User: The target is a thioredoxin-like fold domain-containing protein from a Thorarchaeota archaeon.

Target sequence: MDKKVKVTVFLPVGVCGCSQTGFLQRVYMAVQKHSDIVEYDEASADSEAAKKAGVSYRGVLVGSRLLQANPTVQMIEEAILAEAEQMRKR

Starting nanobody, numbered sequentially along the chain: QVQLVESGGGSVQAGGSLRLSCAASGNISNVFEMGWFRQGPGKEREGVASISIMSGKTYYTDSVKGRFTISQDNAKNTIYLQMNSLKPEDTAMYFCAGAREIGLGRIRAGDYDYWGRGTQVTVSS

Backbone model:
């Protein structure tokens, strides 16, 4: 409750949103399932944060775990839960 | 094509509130973001607020943060702009707009594909 897993989606700005729908639906499903422990944000794939994370086109960063290209709902969900577990042990 | 129809404009005293609505119809499945723009007398059209339709993430220009709220009702294909604590400098024609492209809070008129005809908001002191 006091700490939430930060999940940041990086997207290519200036492209049709239609090309990103499947990716975003998968991210959104995983985030919604754990919305009580997730802080969701969006940023440009050209941003400084994207560069630091190593994003080339698009991705989802869960804590420090970068999932690139086409992660499944399960992969994103596992990353969220893994980060939450690590935050509990800190 | 996409049609956007604004409503809710009018005249109000400074400090008052208004709620704008924008109903979308047509081929709306390709709209990624919707937003509100305004154009005051003798000024350039400027972005006010936007919302990512899928995520619900909202963005605001600095001059309206804390006073205006953009929201959506996906069942009605409608977005709203709740405008509180209105000031005379908020007087403008307000336009609803929709974009196929990903903007993530840039709120630039040149990136928007679909436009409403506008609704006038007048705030007197």

Expert: All structures and binding effects here are model predictions, so experiments might show something different.

User: The first trial is L104I, in the nanobody's CDR3. How does it fare?

Expert: It is a poorer predicted binder than the starting design, which remains the incumbent. Like the leucine, I104 lies against target L11, V13, E42 and A43. Elsewhere, binder F32 trades target L24 for C18, and binder I102 loses target Q20. Branching closer to the backbone may disturb the neighboring fit, even with size and hydrophobicity unchanged.

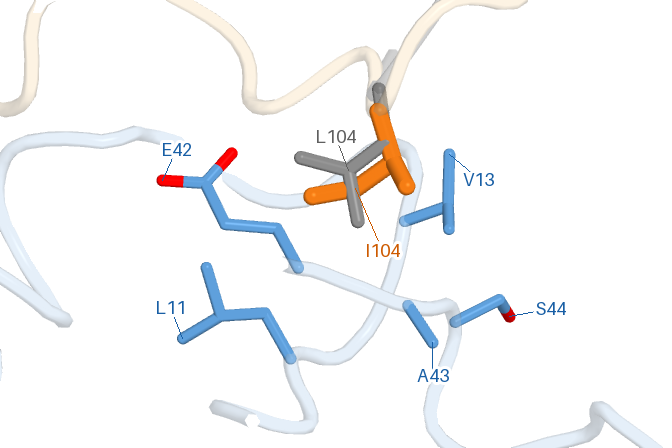
L104I near target L11, V13, E42, A43 and S44, with the old side chain gray, the new one orange and target residues blue. These views use one predicted model apiece and draw its polar contacts as dashes; some don't hold up in repeat predictions, and the text doesn't count them.

User: What about I102V, in the same loop?

Expert: The calculation strongly disfavors it, and cannot place the variant reliably. In the incumbent, I102 nestles among target L11, V13, G17 and Q20, while its backbone hydrogen-bonds to that of target G14 and V15. Valine is one carbon shorter and may be too small to anchor this arrangement.

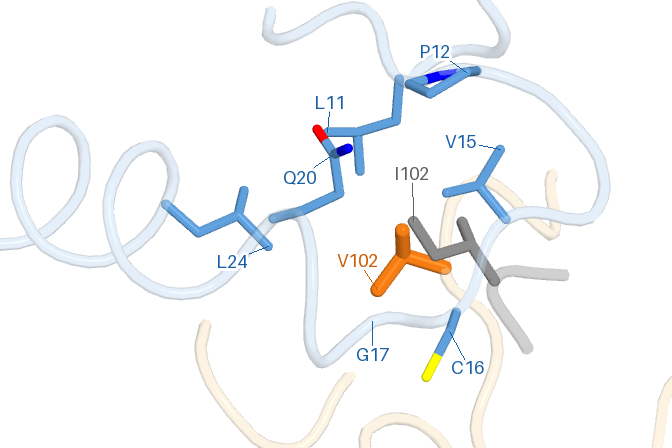
I102V with target L11, P12, V15, C16, G17, Q20 and L24.

User: And L104R?

Expert: It comes out far behind in the prediction, with no dependable binding geometry. Arginine might seem a partner for target E42, but the leucine also covers target L11, V13 and A43. That largely nonpolar patch probably accommodates a long, charged side chain badly.

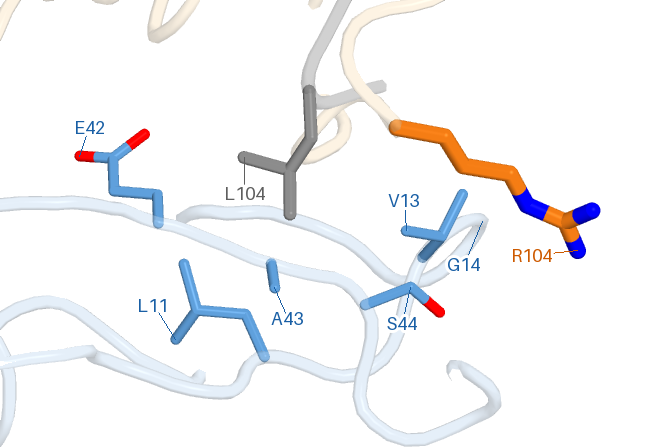
L104R overlaid on the incumbent's pose, near target L11, V13, E42 and A43.

User: Moving to CDR2, what does M54S do?

Expert: It makes a much poorer predicted binder, whose position on the target is uncertain. M54 rests along a target helix, against T21, L24 and Q25. A short, polar serine presumably cannot replace that stretch of nonpolar contact.

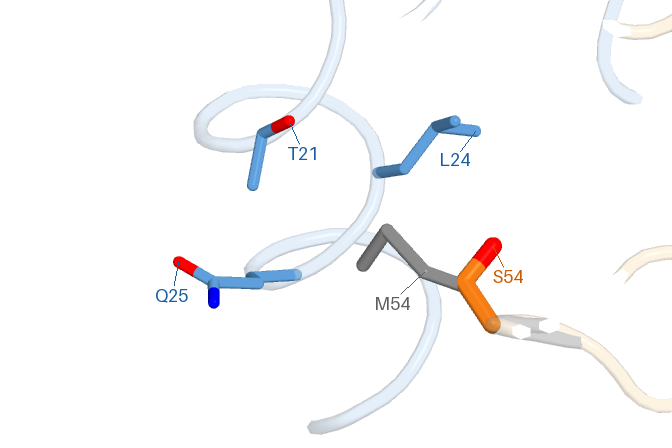
M54S overlaid on the incumbent's pose, beside target T21, L24 and Q25.

User: How does E101L+I102V do in CDR3?

Expert: The pair is favored by the calculation and becomes the incumbent. The nanobody settles into a different orientation. Where E101 touched target G14 and V15, L101 meets target G17. V102 gives up the isoleucine's site and backbone hydrogen bonds, and lies against target E42.

Binder F32 leaves target G17 and gains Q25, while binder M54 leaves target L24 and gains Y40. Binder S55 adds packing against target E42, though binder Y59 loses its hydrogen bond to it. Since I102V alone is strongly disfavored, the valine's effect evidently depends on its neighbor. E101L has not been tried alone, so the gain belongs to the pair.

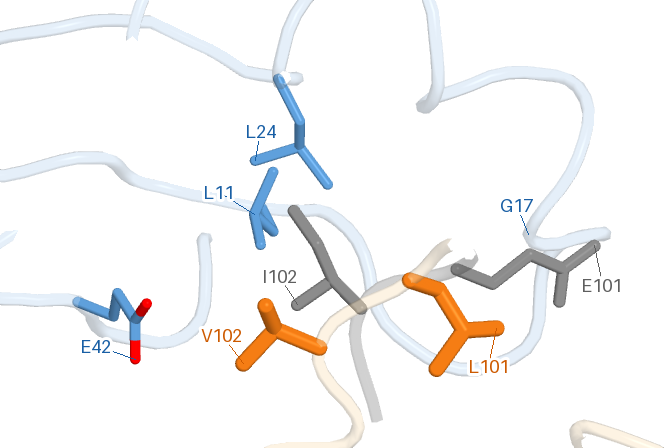
E101L+I102V with target L11, G17, L24 and E42, the earlier binder overlaid on the variant's pose.

User: From that incumbent, what happens with V102A?

Expert: It falls far behind in the prediction, and no trustworthy pose emerges. V102 sits against target E42, and alanine removes both of its methyl branches. Even in this orientation, the position seems to need some nonpolar bulk.

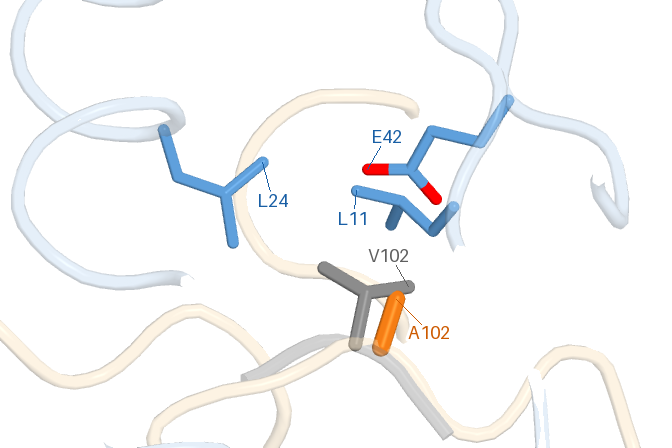
V102A with target L11, L24 and E42.

User: What about M54P?

Expert: The calculation disfavors it. M54 now reaches target Y28, V31 and Y40, whereas P54 touches target T21 and L24 instead. Proline is short and constrains the backbone, and either property could cost CDR2 its hold on the tyrosines.

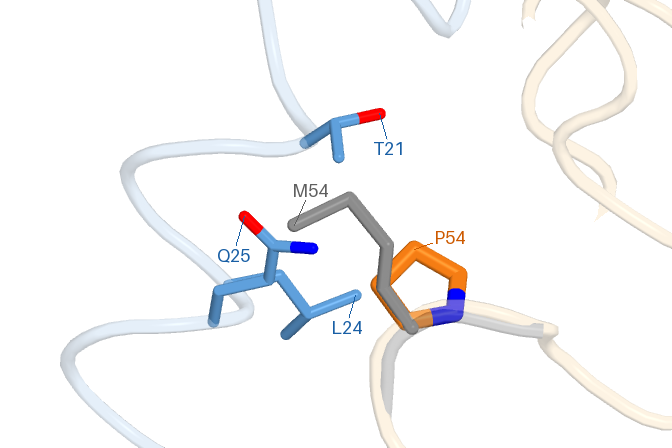
M54P with target T21, L24 and Q25, the incumbent overlaid on the variant's pose.

User: Next is F32V+S55D, in CDR1 and CDR2.

Expert: This is a far poorer predicted binder, with no reliable placement. In the incumbent, F32 covers L24, Q25 and Y28 on the target helix, and S55 lies against target Y40 and hydrogen-bonds to target E42. Valine removes the aromatic surface, and aspartate would put a negative charge beside a glutamate. Either could be responsible, and this trial does not separate them.

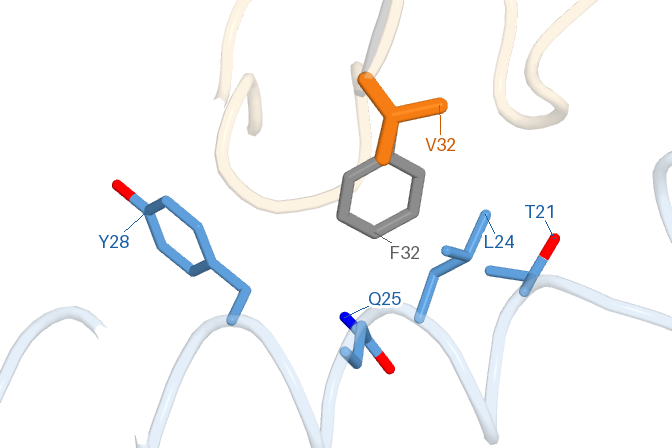
The F32V mutation overlaid on the incumbent's pose, near target T21, L24, Q25 and Y28.

User: How does M54A compare?

Expert: It comes out behind the incumbent in the prediction. Alanine still touches target Y28 and Y40 but loses V31. A methyl group appears sufficient to keep a place by the tyrosines, while filling the space less fully than methionine.

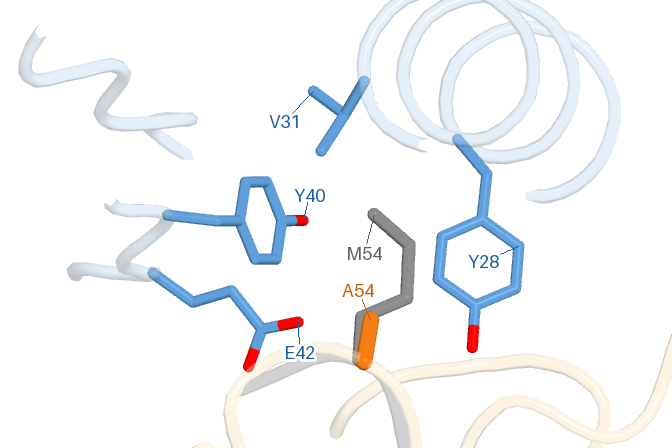
M54A with target Y28, V31, Y40 and E42.

User: And M54H?

Expert: It is disfavored by the calculation. Of methionine's target partners Y28, V31 and Y40, histidine only grazes Y28, and the nanobody repositions. Binder F32 and R100 gain contact with target G17, R100 through a backbone hydrogen bond, and binder L101 reaches target G14. However, F32 loses target Q25, and target E42 loses both the hydrogen bond from binder S52 and the packing from binder S55. A rigid, polar ring probably fits poorly where a flexible, nonpolar chain sits.

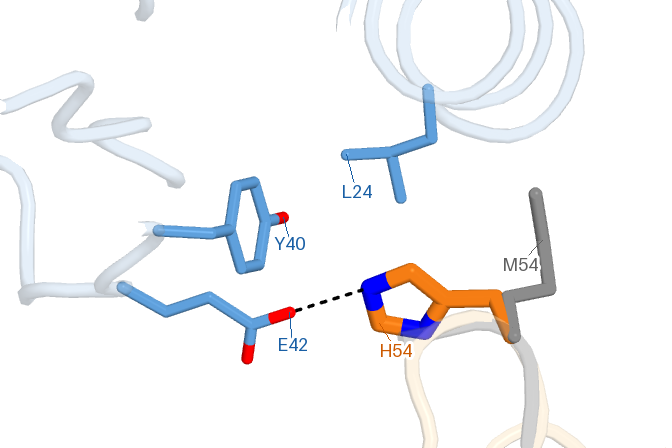
M54H with target L24, Y40 and E42, the incumbent overlaid on the variant's pose.

User: Back in CDR3, what does G103L do?

Expert: It puts the design far behind in the prediction. Neither glycine nor leucine makes lasting contact with the target here. Binder V102 gains target L24 and binder R106 loses target V13, which hardly explains so large a drop. An effect on the loop's shape is possible.

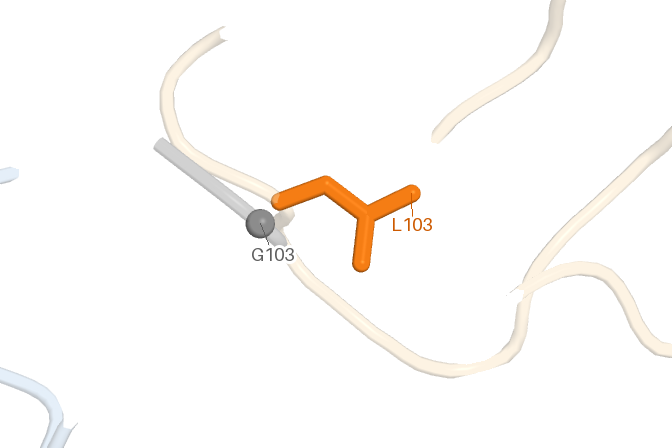
G103L, with no target residue close enough to be drawn.

User: What about R106N, further along that loop?

Expert: The prediction is about level, and the incumbent stays. R106 touches target V13, while asparagine has no consistent partner. Binder N30 gains a hydrogen bond to target Q25, and binder L104 loses target A43. Either these changes offset each other or the arginine contributes little.

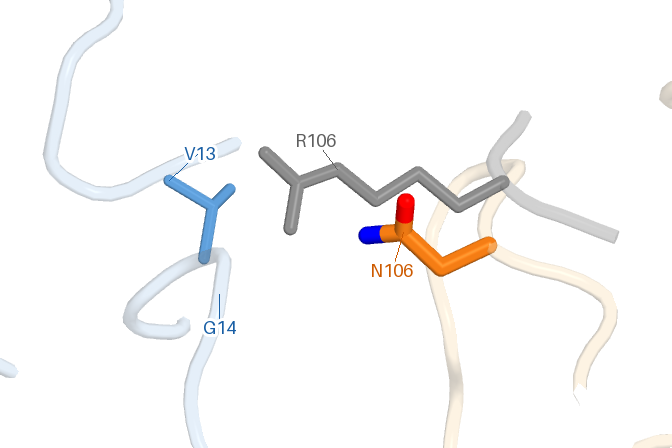
R106N with target V13 and G14.

User: How does S52I+L104R fare, spanning CDR2 and CDR3?

Expert: The calculation strongly disfavors it and finds no convincing pose. S52 hydrogen-bonds to target E42, which an isoleucine side chain cannot do. L104 now lies along the target strand at E42, A43 and S44. L104R was already strongly disfavored in the starting design, so it could account for this result, and the cost of S52I alone is unknown.

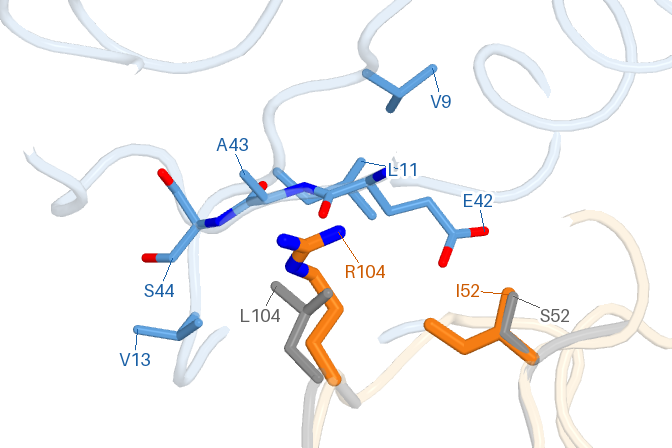
S52I+L104R overlaid on the incumbent's pose, with target V9, L11, V13, E42, A43 and S44.

User: What happens with L101H?

Expert: It is a better predicted binder and takes over as the incumbent. Histidine keeps the leucine's contact with target G17. Binder N30 picks up target T21, while binder R106 loses target V13. These small changes do not clearly explain the gain, though a flat ring able to hydrogen-bond may suit the exposed backbone around a glycine.

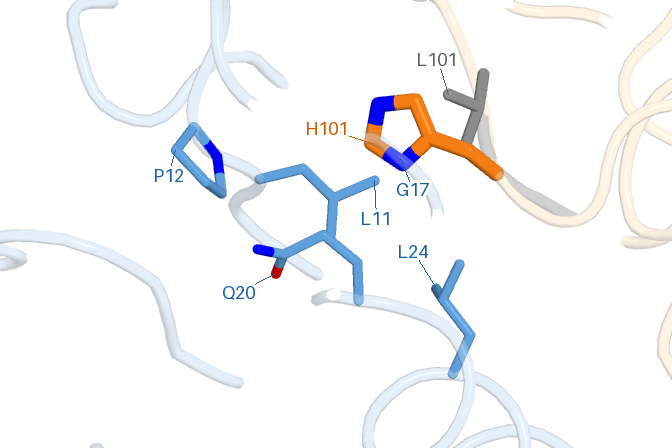
L101H with target L11, P12, G17, Q20 and L24.

User: With that in place, what about M54I?

Expert: It comes out behind in the prediction. Both methionine and isoleucine touch target Y28 and Y40, so the contacts do not account for the difference. Methionine's unbranched chain may simply adapt better to the two rings.

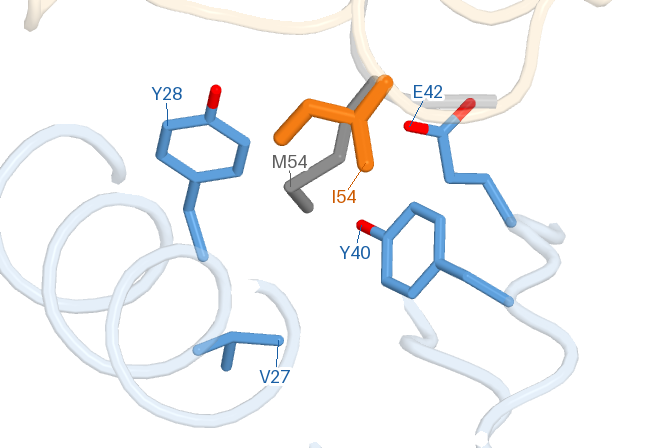
M54I with target V27, Y28, Y40 and E42.

User: And G103N?

Expert: The calculation favors it, making this the new incumbent. Glycine has no stable target contact, and asparagine only brushes target V13. The other changes lie elsewhere: binder M54 gains target V27, binder H101 gains target L11, and binder R100 trades target T21 for G17.

The benefit therefore looks indirect. Asparagine tolerates many of the turn conformations that glycine adopts and leucine resists, which could explain why the two replacements differ, although the contacts do not establish this.

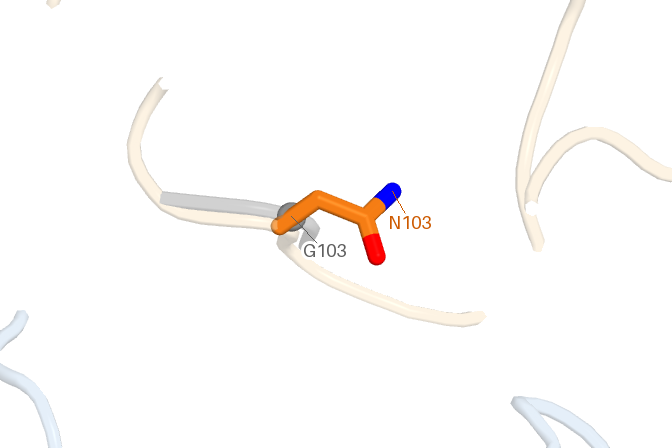
G103N, with no target residue near enough to appear.

User: What does M54T do?

Expert: It gives a much poorer predicted binder that cannot be placed with confidence. M54 now fits against target V27, Y28 and Y40. Threonine, like serine earlier, is short and carries a hydroxyl. Since alanine is less damaging, the polar group probably adds a penalty beyond the lost length.

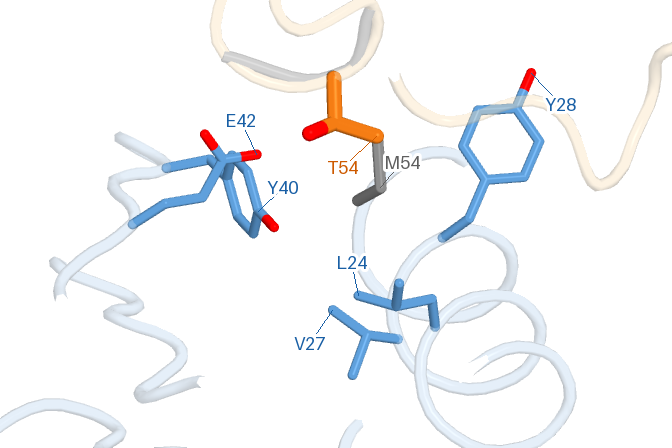
M54T overlaid on the incumbent's pose, with target L24, V27, Y28, Y40 and E42.

User: How does H101E+V102I compare?

Expert: It lands far behind in the prediction. These are the starting residues, and the nanobody moves back toward its starting orientation. H101 touches target L11, G17 and Q20 and hydrogen-bonds to the backbone of target P12, whereas E101 meets only target G14 and V15. V102 lies against target L11 and E42, while I102 returns to target L11, V13, G17 and Q20 and regains its backbone hydrogen bonds with G14 and V15.

Binder M54 trades target V27 and Y40 for T21 and L24, and binder F32 trades target Q25 for G17. Positions 101 and 102 together appear to set the orientation, and restoring those backbone bonds does not make up for what is lost.

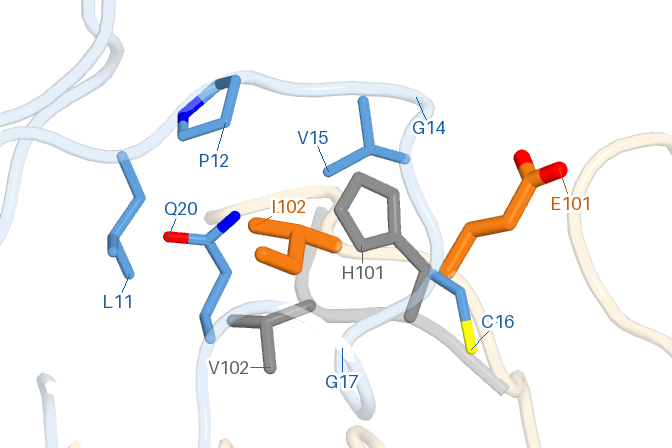
H101E+V102I with target L11, P12, G14, V15, C16, G17 and Q20, the incumbent overlaid on the variant's pose.

User: Which design is best overall?

Expert: The incumbent carrying E101H+I102V+G103N. It is a far better predicted binder than the starting nanobody, and its interface is modelled with confidence.

Final sequence: QVQLVESGGGSVQAGGSLRLSCAASGNISNVFEMGWFRQGPGKEREGVASISIMSGKTYYTDSVKGRFTISQDNAKNTIYLQMNSLKPEDTAMYFCAGARHVNLGRIRAGDYDYWGRGTQVTVSS

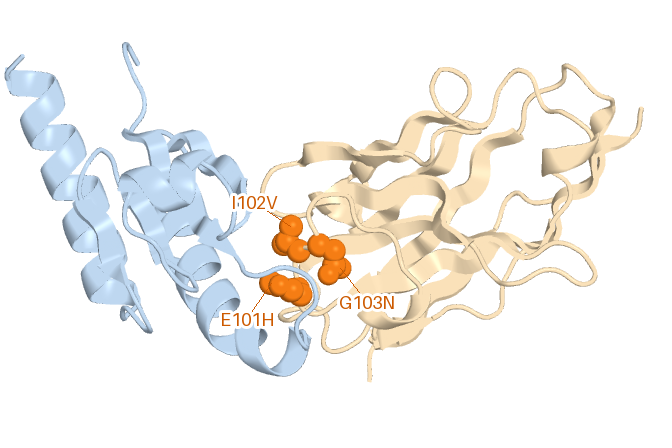
The final complex, with the target pale blue, the binder pale orange and side chains that differ from the start as orange spheres.

User: What does this target want from a binder?

Expert: The predictions favor nonpolar coverage of its helix and neighboring strand, with polar partners for the strand's acidic residues. Against target V27, Y28 and Y40, binder position 54 does best with long, flexible methionine. Every replacement tried is disfavored, serine and threonine most of all. Binder F32 covers target T21, L24 and Q25. Binder S52 and S55 hydrogen-bond to target E42, and binder K57 forms a salt bridge with target D41 and a hydrogen bond to the E42 backbone. These four binder residues look worth keeping, though none is tested alone.

In CDR3, the predictions favor H101, which reaches target L11, G17, Q20 and the P12 backbone, paired with a compact V102 against target L11 and E42. Asparagine is preferred at 103, probably for loop shape, and leucine at 104, along target E42 to S44. Position 106 accepts asparagine with little change.

The calculations argue against alanine at 102, valine there while 101 is still glutamate, leucine at 103, and isoleucine or arginine at 104. They also disfavor restoring the E101 and I102 pair, since the preferred orientation seems to depend on choosing those neighbors together.